The target was a bacterial DUF4258 domain-containing protein.

Target sequence: MEREEQMELYKSEEVTRLLESMNIHDEELTEVILHGEATGQKFYHPETEKYLAYKRLGQATYYVLYSVKESQYIVDSAYWHKSELS

Starting minibinder sequence: SSEREELLKELGLEGYEILGEVEVNDDDDEDKRLTFLFARDKKGRNVLLPFREKKLRKIARRLFRLSPNATPAEPFKHMPSSMFKDIVDDQ

This is the structural model for those sequences.
Amino acid sequence: MEREEQMELYKSEEVTRLLESMNIHDEELTEVILHGEATGQKFYHPETEKYLAYKRLGQATYYVLYSVKESQYIVDSAYWHKSELS
Amino acid sequence: SSEREELLKELGLEGYEILGEVEVNDDDDEDKRLTFLFARDKKGRNVLLPFREKKLRKIARRLFRLSPNATPAEPFKHMPSSMFKDIVDDQ
Repeated sequence: MEREEQMELYKSEEVTRLLESMNIHDEELTEVILHGEATGQKFYHPETEKYLAYKRLGQATYYVLYSVKESQYIVDSAYWHKSELS
Repeated sequence: SSEREELLKELGLEGYEILGEVEVNDDDDEDKRLTFLFARDKKGRNVLLPFREKKLRKIARRLFRLSPNATPAEPFKHMPSSMFKDIVDDQ
């Protein structure tokens, strides 16, 4: 059985409260980021060095804005909406 | 089309594939508007391209409308400005 390294997420207190108000949990953040990293389905913003990753999770599409620093994923924002098109 | 190629050149995006577009910021304040193009660069990397100036935002929107592979509204449509507040400033 292969061991997986745990993804280290960092969220400021402000971001944590925002994401809790939107019912977005670390599980969704991790899944979206890992998907973007593994598949390249992410958009890069060079001026801020941030990435926007996205993934359809069930009936919703999730978006996570993040950066990578010293082996941590710093989550700056996330959002979801109902998915209508495939 | 030749118009699409001219607009790409005007934005410095020759060879890019436009994938999507989103407007960010409040419609009530033109000076706070920001348009993102979602694009693939010449190396195949997916990039977010911000445009703040009104002239450039109009060009970006027109380019998006002329782009044959710019699709589906769902993944790139209706994202709120609050998601991008660290990129969007108050200027």

Binding was never measured, and every structure and outcome described here was computed by a predictive model.

The first design replaced Phe38, a residue in the binder's second strand that rested against target Phe43 and Leu52, with valine. With Phe38Val, the binder was predicted to grip the target less well, and the starting design remained the current lead. The variant could not be placed reliably on the target. Valine is hydrophobic but short, and it probably could not span the distance covered by the aromatic ring.

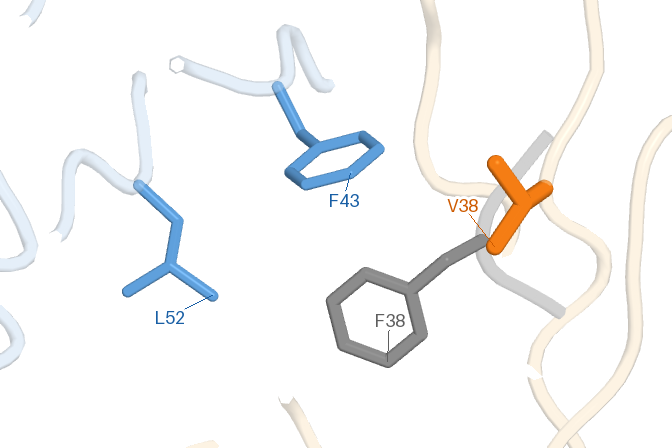
Phe38Val beside target Phe43 and Leu52, with the old side chain in gray, the new one in orange and target residues in blue. These views use one predicted model apiece and draw its polar contacts as dashes; the text counts only contacts that most of the models share.

The second design combined Phe38His with Val47His, in the binder's third strand, where valine only grazed target Phe43 and Tyr44. The pair weakened the predicted interaction and was set aside. Again, no dependable binding arrangement emerged. Histidine retains a ring but is more polar than phenylalanine, which may have suited the hydrophobic patch poorly, although the two replacements could not be judged separately.

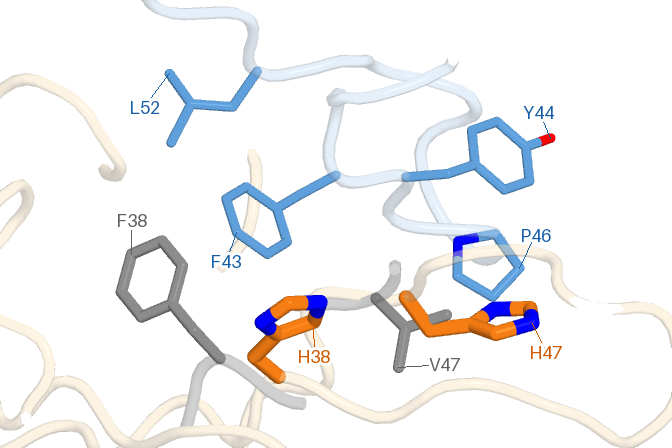
Phe38His and Val47His with target Phe43, Tyr44, Pro46 and Leu52.

Val47Asp then altered the same lightly contacting valine on its own. Predicted binding got worse, and the current lead was kept. The binder's position on the target was left uncertain, and valine's faint contacts did not explain the loss. Valine favors strands more than aspartate or histidine does, so it may have helped to shape a strand that paired with the backbone of target Tyr44.

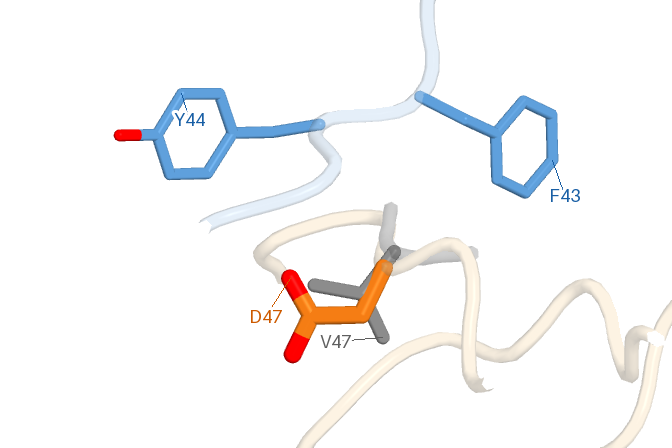
Val47Asp near target Phe43 and Tyr44.

Asp86Ala lay in the binder's third helix, where aspartate formed a salt bridge with target Lys50 but also sat close to the like-charged target Asp76. With this replacement, the binder was predicted to grip far better, and it became the current lead. Ala86 made a backbone hydrogen bond to target Lys50. Binder Arg45, Phe76 and His78 gained contacts with target Tyr44, Leu52 and His81, respectively, while binder Phe38 and Phe84 left target Leu52 and binder Met83 lost its backbone hydrogen bond to target Ser77. A small neutral residue plausibly relieved the repulsion and let the interface resettle, outweighing the lost salt bridge.

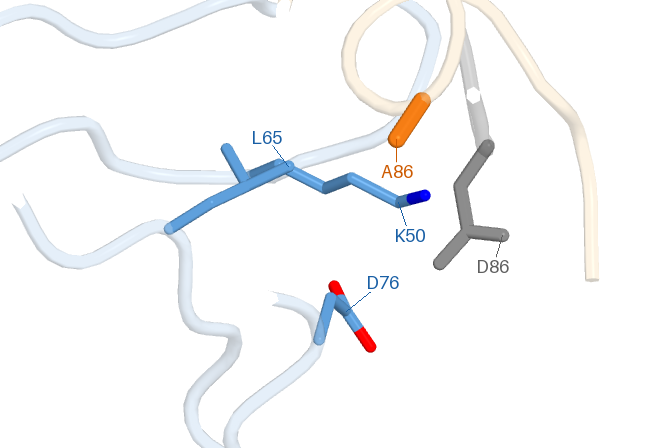
Asp86Ala among target Lys50, Leu65 and Asp76.

In the same helix, Met83Ile replaced a methionine that reached target Tyr63, Val64, Leu65, Ser77 and Ala78. The replacement weakened the modelled interaction and was not retained. Ile83 lay against target Tyr79 instead of these partners. Isoleucine branches close to the backbone, and it probably could not enter a site accessible to the long, flexible methionine.

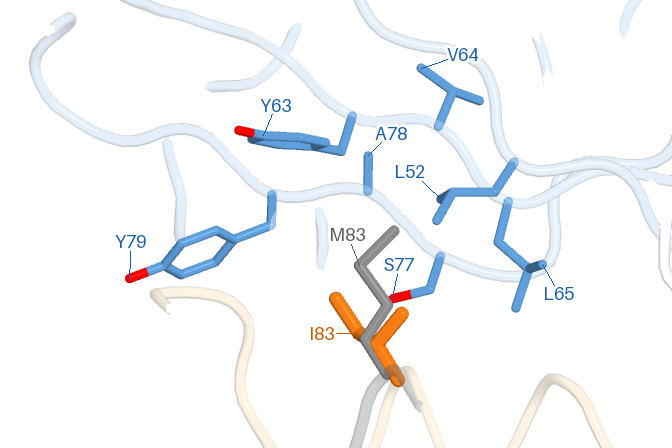
Met83Ile with target Tyr63, Val64, Leu65, Ser77, Ala78 and Tyr79.

Val88Ser, further along the helix, changed a binder residue that only brushed target His45 and Thr48. Here, predicted binding got far worse, and the current lead stood. Ser88 kept a faint contact with target Thr48, and binder Arg45 lost its contact with target Tyr44. These modest differences did not account for so large an effect; valine may have supported the binder's own fold.

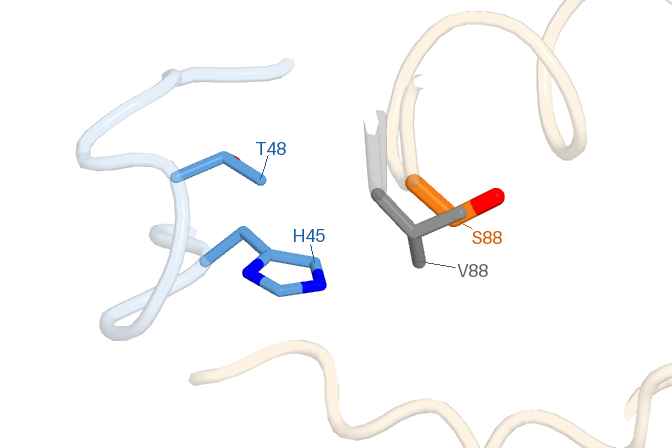
Val88Ser beside target His45 and Thr48.

Met79Lys affected the binder loop preceding that helix, where methionine lay against target Leu52 and Tyr63. With lysine there, the binder was expected to grip less well, and the replacement was dropped. Lys79 found no lasting partner. Binder Met83 moved from target Val64 toward target Leu52 and Tyr79, and binder Phe84 regained target Leu52. Although lysine is similarly long and flexible, its charged tip was probably unwelcome on this hydrophobic surface.

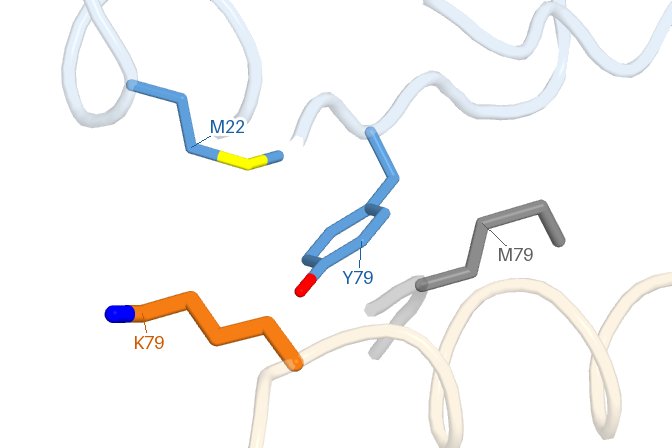
Met79Lys with target Met22 and Tyr79, the old binder superimposed on the new pose.

Asp89Ser was made in the binder's tail, at a residue whose backbone hydrogen-bonded to target Lys50. It left the predicted interaction essentially unchanged and was not adopted. Serine preserved the bond, as might be expected of a contact that required no particular side chain. Binder Lys77 and His78 gained a salt bridge and a hydrogen bond, respectively, with target Glu84, without evident benefit.

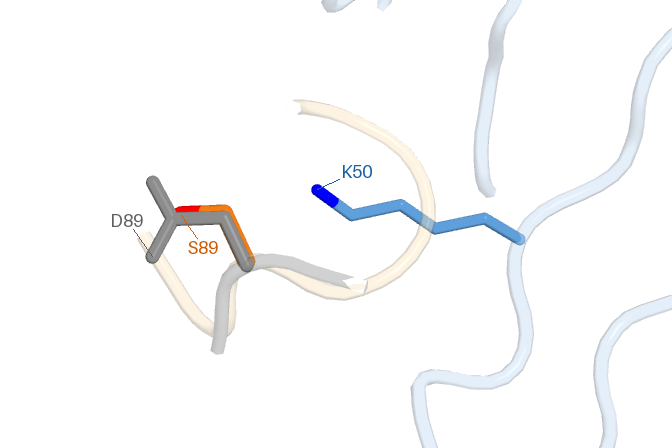
Asp89Ser beside target Lys50.

The next design joined Ala86Phe with Gln91Asp. In the binder, Ala86 bonded through its backbone to target Lys50, which the terminal Gln91 only just reached. For this pair, computed binding got worse, so the current lead was unchanged. Phe86 met target Leu65 but lacked the backbone bond, and Asp91 made no persistent contact. The large ring may have pushed the helix out of position, though the added negative charge could also have contributed.

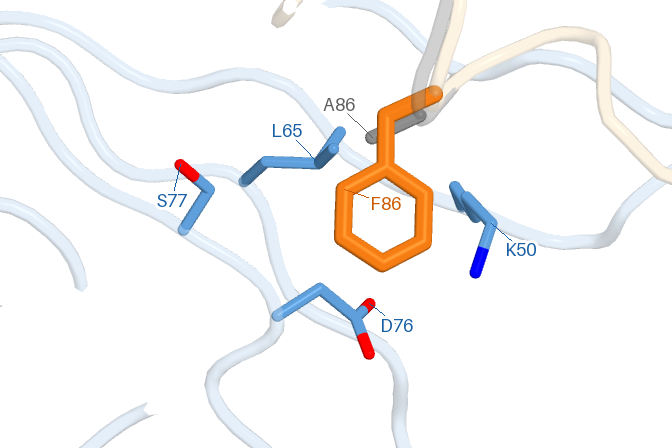
Ala86Phe among target Lys50, Leu65, Asp76 and Ser77.

Pro50Leu and Phe76Ala were introduced together. Binder Pro50, in the third strand, rested on target His45, while binder Phe76, in the loop, contacted target Phe43, Leu52, Tyr54 and Tyr63. With both replacements, the predicted grip was far worse, and neither was kept. The model could not settle on a bound arrangement. Removing the ring probably left a gap in a broad hydrophobic patch, but its effect could not be separated from that of the leucine.

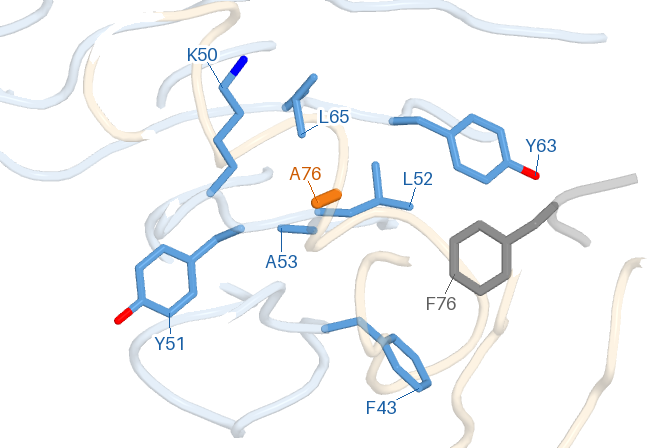
Phe76Ala with target Phe43, Leu52, Tyr63 and Leu65, the variant superimposed on the earlier design's pose.

Another design paired Ala39His with Pro80Leu. Binder Ala39, in the second strand, made only marginal contact with target Phe43, and binder Pro80, in the loop, lay against target Tyr79. This combination greatly weakened the predicted interaction and was discarded. No trustworthy placement was obtained. Proline may have held the loop in shape while facing the tyrosine ring, or histidine may have crowded a space suited to alanine.

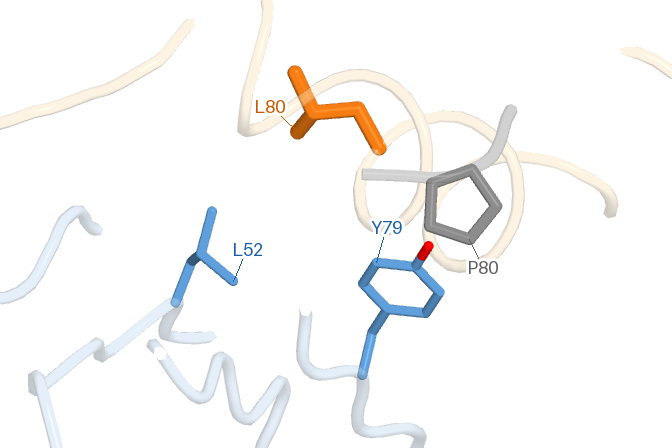
Pro80Leu near target Leu52 and Tyr79, the variant superimposed on the earlier design's pose.

His78Arg replaced a binder loop histidine that leaned on target His81. In this case, predicted binding got better, and the design became the current lead, carrying Asp86Ala with it. Arg78 kept the contact with target His81 and added a hydrogen bond to the backbone of target Lys82 and a salt bridge with target Glu84. Its length and positive charge appeared to suit this polar edge, outweighing the loss of binder Met83's contact with target Leu65.

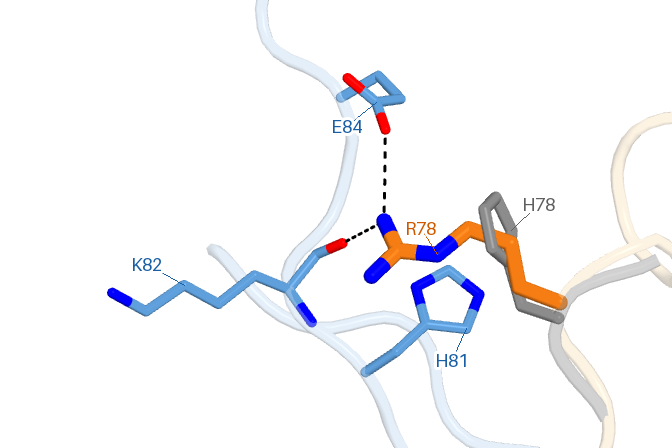
His78Arg with target His81, Lys82 and Glu84.

Leu49Arg changed a residue in the binder's third strand that had no consistent target contact. With it, the binder was predicted to grip about as well as before, and leucine was retained. Arg49 likewise found no partner, although binder Met83 recovered its contact with target Leu65. The side chain probably lay too far from the target for its charge to matter.

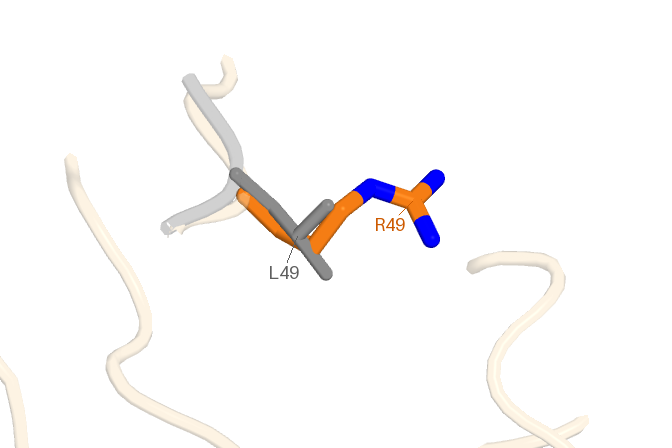
Leu49Arg, with no target residue near enough to be drawn.

Pro50Leu was then combined with Gln91Trp, replacing the binder proline that rested on target His45 and a terminal glutamine that now lacked a regular partner. Together they greatly weakened the modelled interaction, and the current lead stayed in place. The binder again had no reliable position. Both designs containing Pro50Leu had fared this way, suggesting that leucine was too bulky beside target His45, although it was never examined alone.

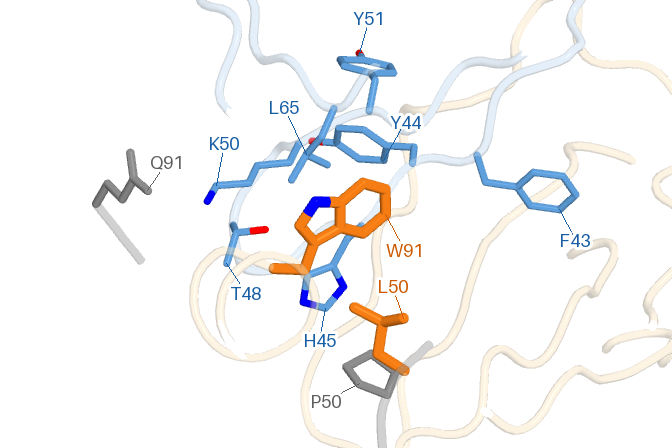
Gln91Trp and Pro50Leu with target His45, Thr48 and Lys50, the variant superimposed on the earlier design's pose.

Leu48Ile and Pro50Ser both fell in the binder's third strand. Leu48 contacted target Phe43 and Leu52 and bonded through its backbone to target Tyr44 and His45, while Pro50 lay against target His45. With this pair, predicted binding got better, and both joined the current lead. Ile48 kept the contact with target Phe43 and the backbone pairing with target Tyr44; it left target Leu52 and touched target His45 without the former bond. Ser50 now hydrogen-bonded to that histidine. Isoleucine's preference for strands and serine's small polar side chain may both have helped, and neither could be credited alone.

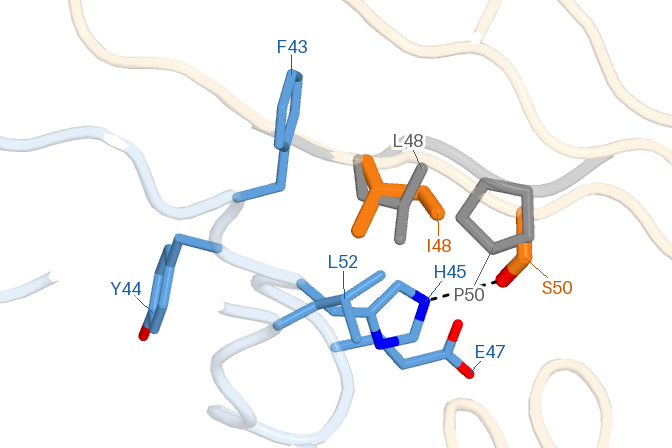
Leu48Ile and Pro50Ser with target Phe43, Tyr44, His45, Glu47 and Leu52.

Gln91His revisited the binder's terminus, which in the current lead skimmed target Lys50 and Asp76. With histidine there, the predicted grip was about the same, and the replacement was not carried forward. His91 formed no stable contact. The chain end was probably mobile and contributed little with either residue.

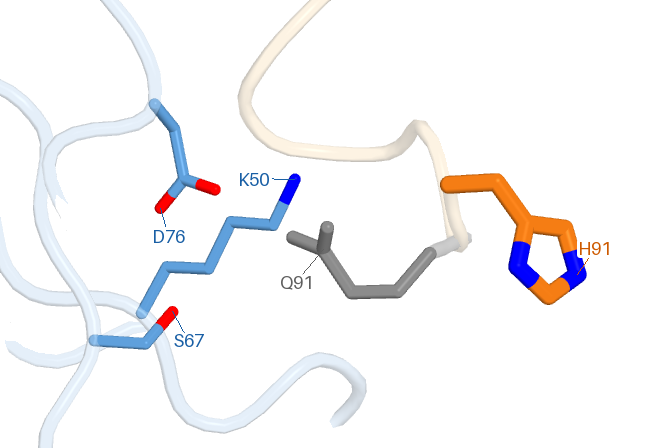
Gln91His near target Lys50, Ser67 and Asp76.

Pro75Ile replaced a binder loop proline that touched target Tyr63 and hydrogen-bonded to it through the backbone. This left the computed interaction much as it was, and the current lead was kept. Ile75 contacted target Tyr54 and Tyr63 but lost the bond, while binder Asp89 exchanged its backbone bond to target Lys50 for a salt bridge. The gains and losses appeared to offset one another.

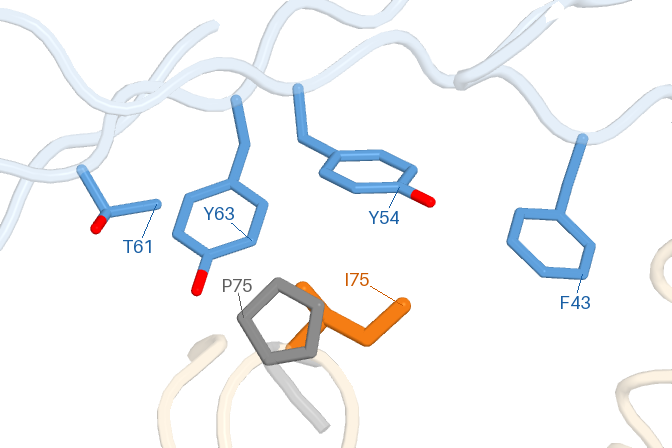
Pro75Ile with target Phe43, Tyr54, Thr61 and Tyr63.

Pro75Met placed a more flexible side chain at the same binder position beside target Tyr63. Predicted binding again stayed about where it was, and proline was retained. Met75 preserved the backbone bond to target Tyr63, but its side chain lay against target Tyr54. The position seemed to accept several nonpolar shapes without a clear preference.

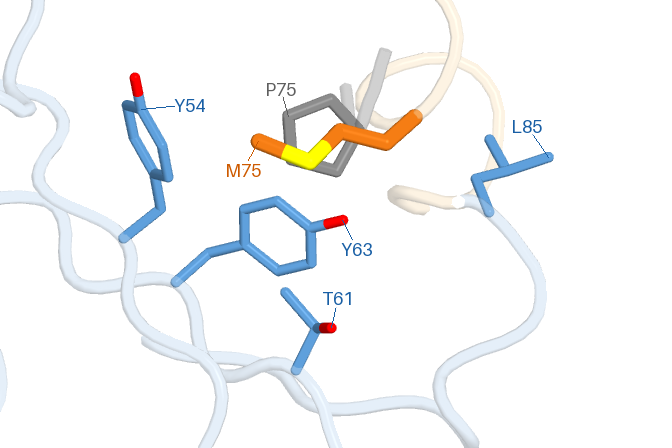
Pro75Met with target Tyr54, Thr61, Tyr63 and Leu85.

Pro80Trp was combined with Met83Val. Binder Pro80 rested on target Tyr79, and binder Met83 on target Tyr63, Val64 and Ala78. With these replacements, the binder was predicted to grip far worse, and both were rejected. Trp80 scarcely reached target Leu52, and Val83, like Ile83 earlier, moved to target Tyr79, as did binder Met79. Binder Arg78 lost target His81 and Glu84, and binder Asp89 lost its bond to target Lys50. New polar contacts from binder Ser50 and Arg52 to target Glu47 did not compensate. A bulky residue in the loop and a short, branched one in the helix probably displaced this segment, although their shares were unresolved.

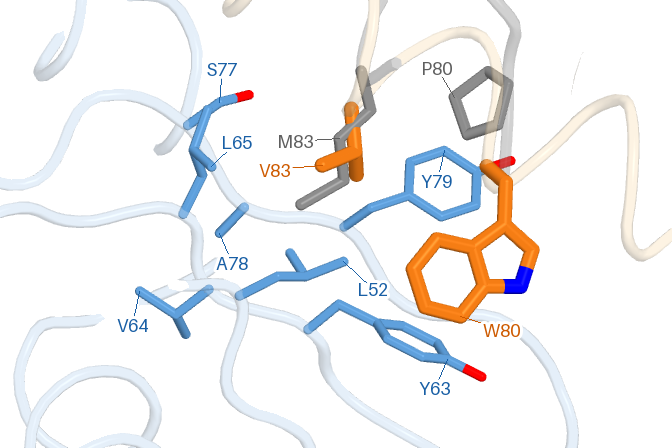
Met83Val and Pro80Trp with target Leu52, Tyr63, Val64, Ala78 and Tyr79.

The best design overall carried Leu48Ile, Pro50Ser, His78Arg and Asp86Ala. It was predicted to bind far better than the starting design, with a confidently modelled interface.

Final sequence: SSEREELLKELGLEGYEILGEVEVNDDDDEDKRLTFLFARDKKGRNVILSFREKKLRKIARRLFRLSPNATPAEPFKRMPSSMFKAIVDDQ

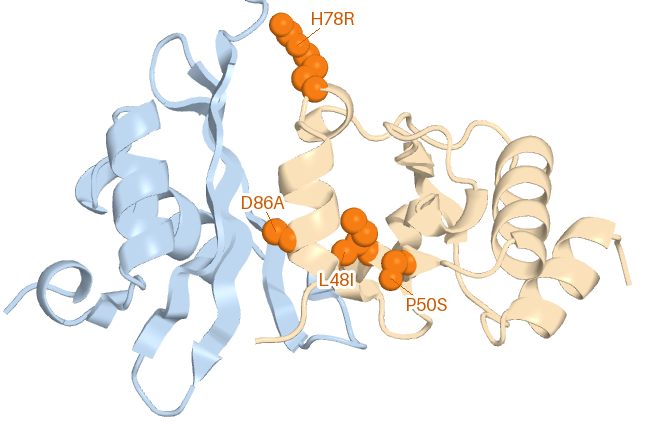
The final complex, with the target in pale blue, the binder in pale orange and side chains that differ from the start as orange spheres.

Taken together, the predictions favored a binder that paired a strand with the target and covered the adjoining hydrophobic surface. Binder Asn46 and Ile48 bonded to the backbone of target Tyr44 and, with binder Leu19 and Phe38, surrounded target Phe43. Binder Phe76, Met79 and Met83 covered the patch around target Leu52 and Tyr63, while binder Pro80 met target Tyr79 and binder Ile87 met target His45 and Leu65. The preferred side chains were phenylalanine at binder positions 38 and 76, methionine at 79 and 83, and proline at 80, though positions 76 and 80 were varied only in combinations.

At the margins, the predictions favored a small neutral residue at binder position 86 near target Asp76, a long positive one at 78 near target Glu84, and serine at 50 beside target His45, together with isoleucine at 48. Binder positions 49, 75, 89 and 91 tolerated the single replacements tried. The predictions argued against shortening Phe38, adding charge at 79, branching at 83, an acid at 86 and, less certainly, bulk at 50, 80 or 86. They also favored keeping binder Val47 and Val88, where polar replacements were costly even though both valines made little contact with the target.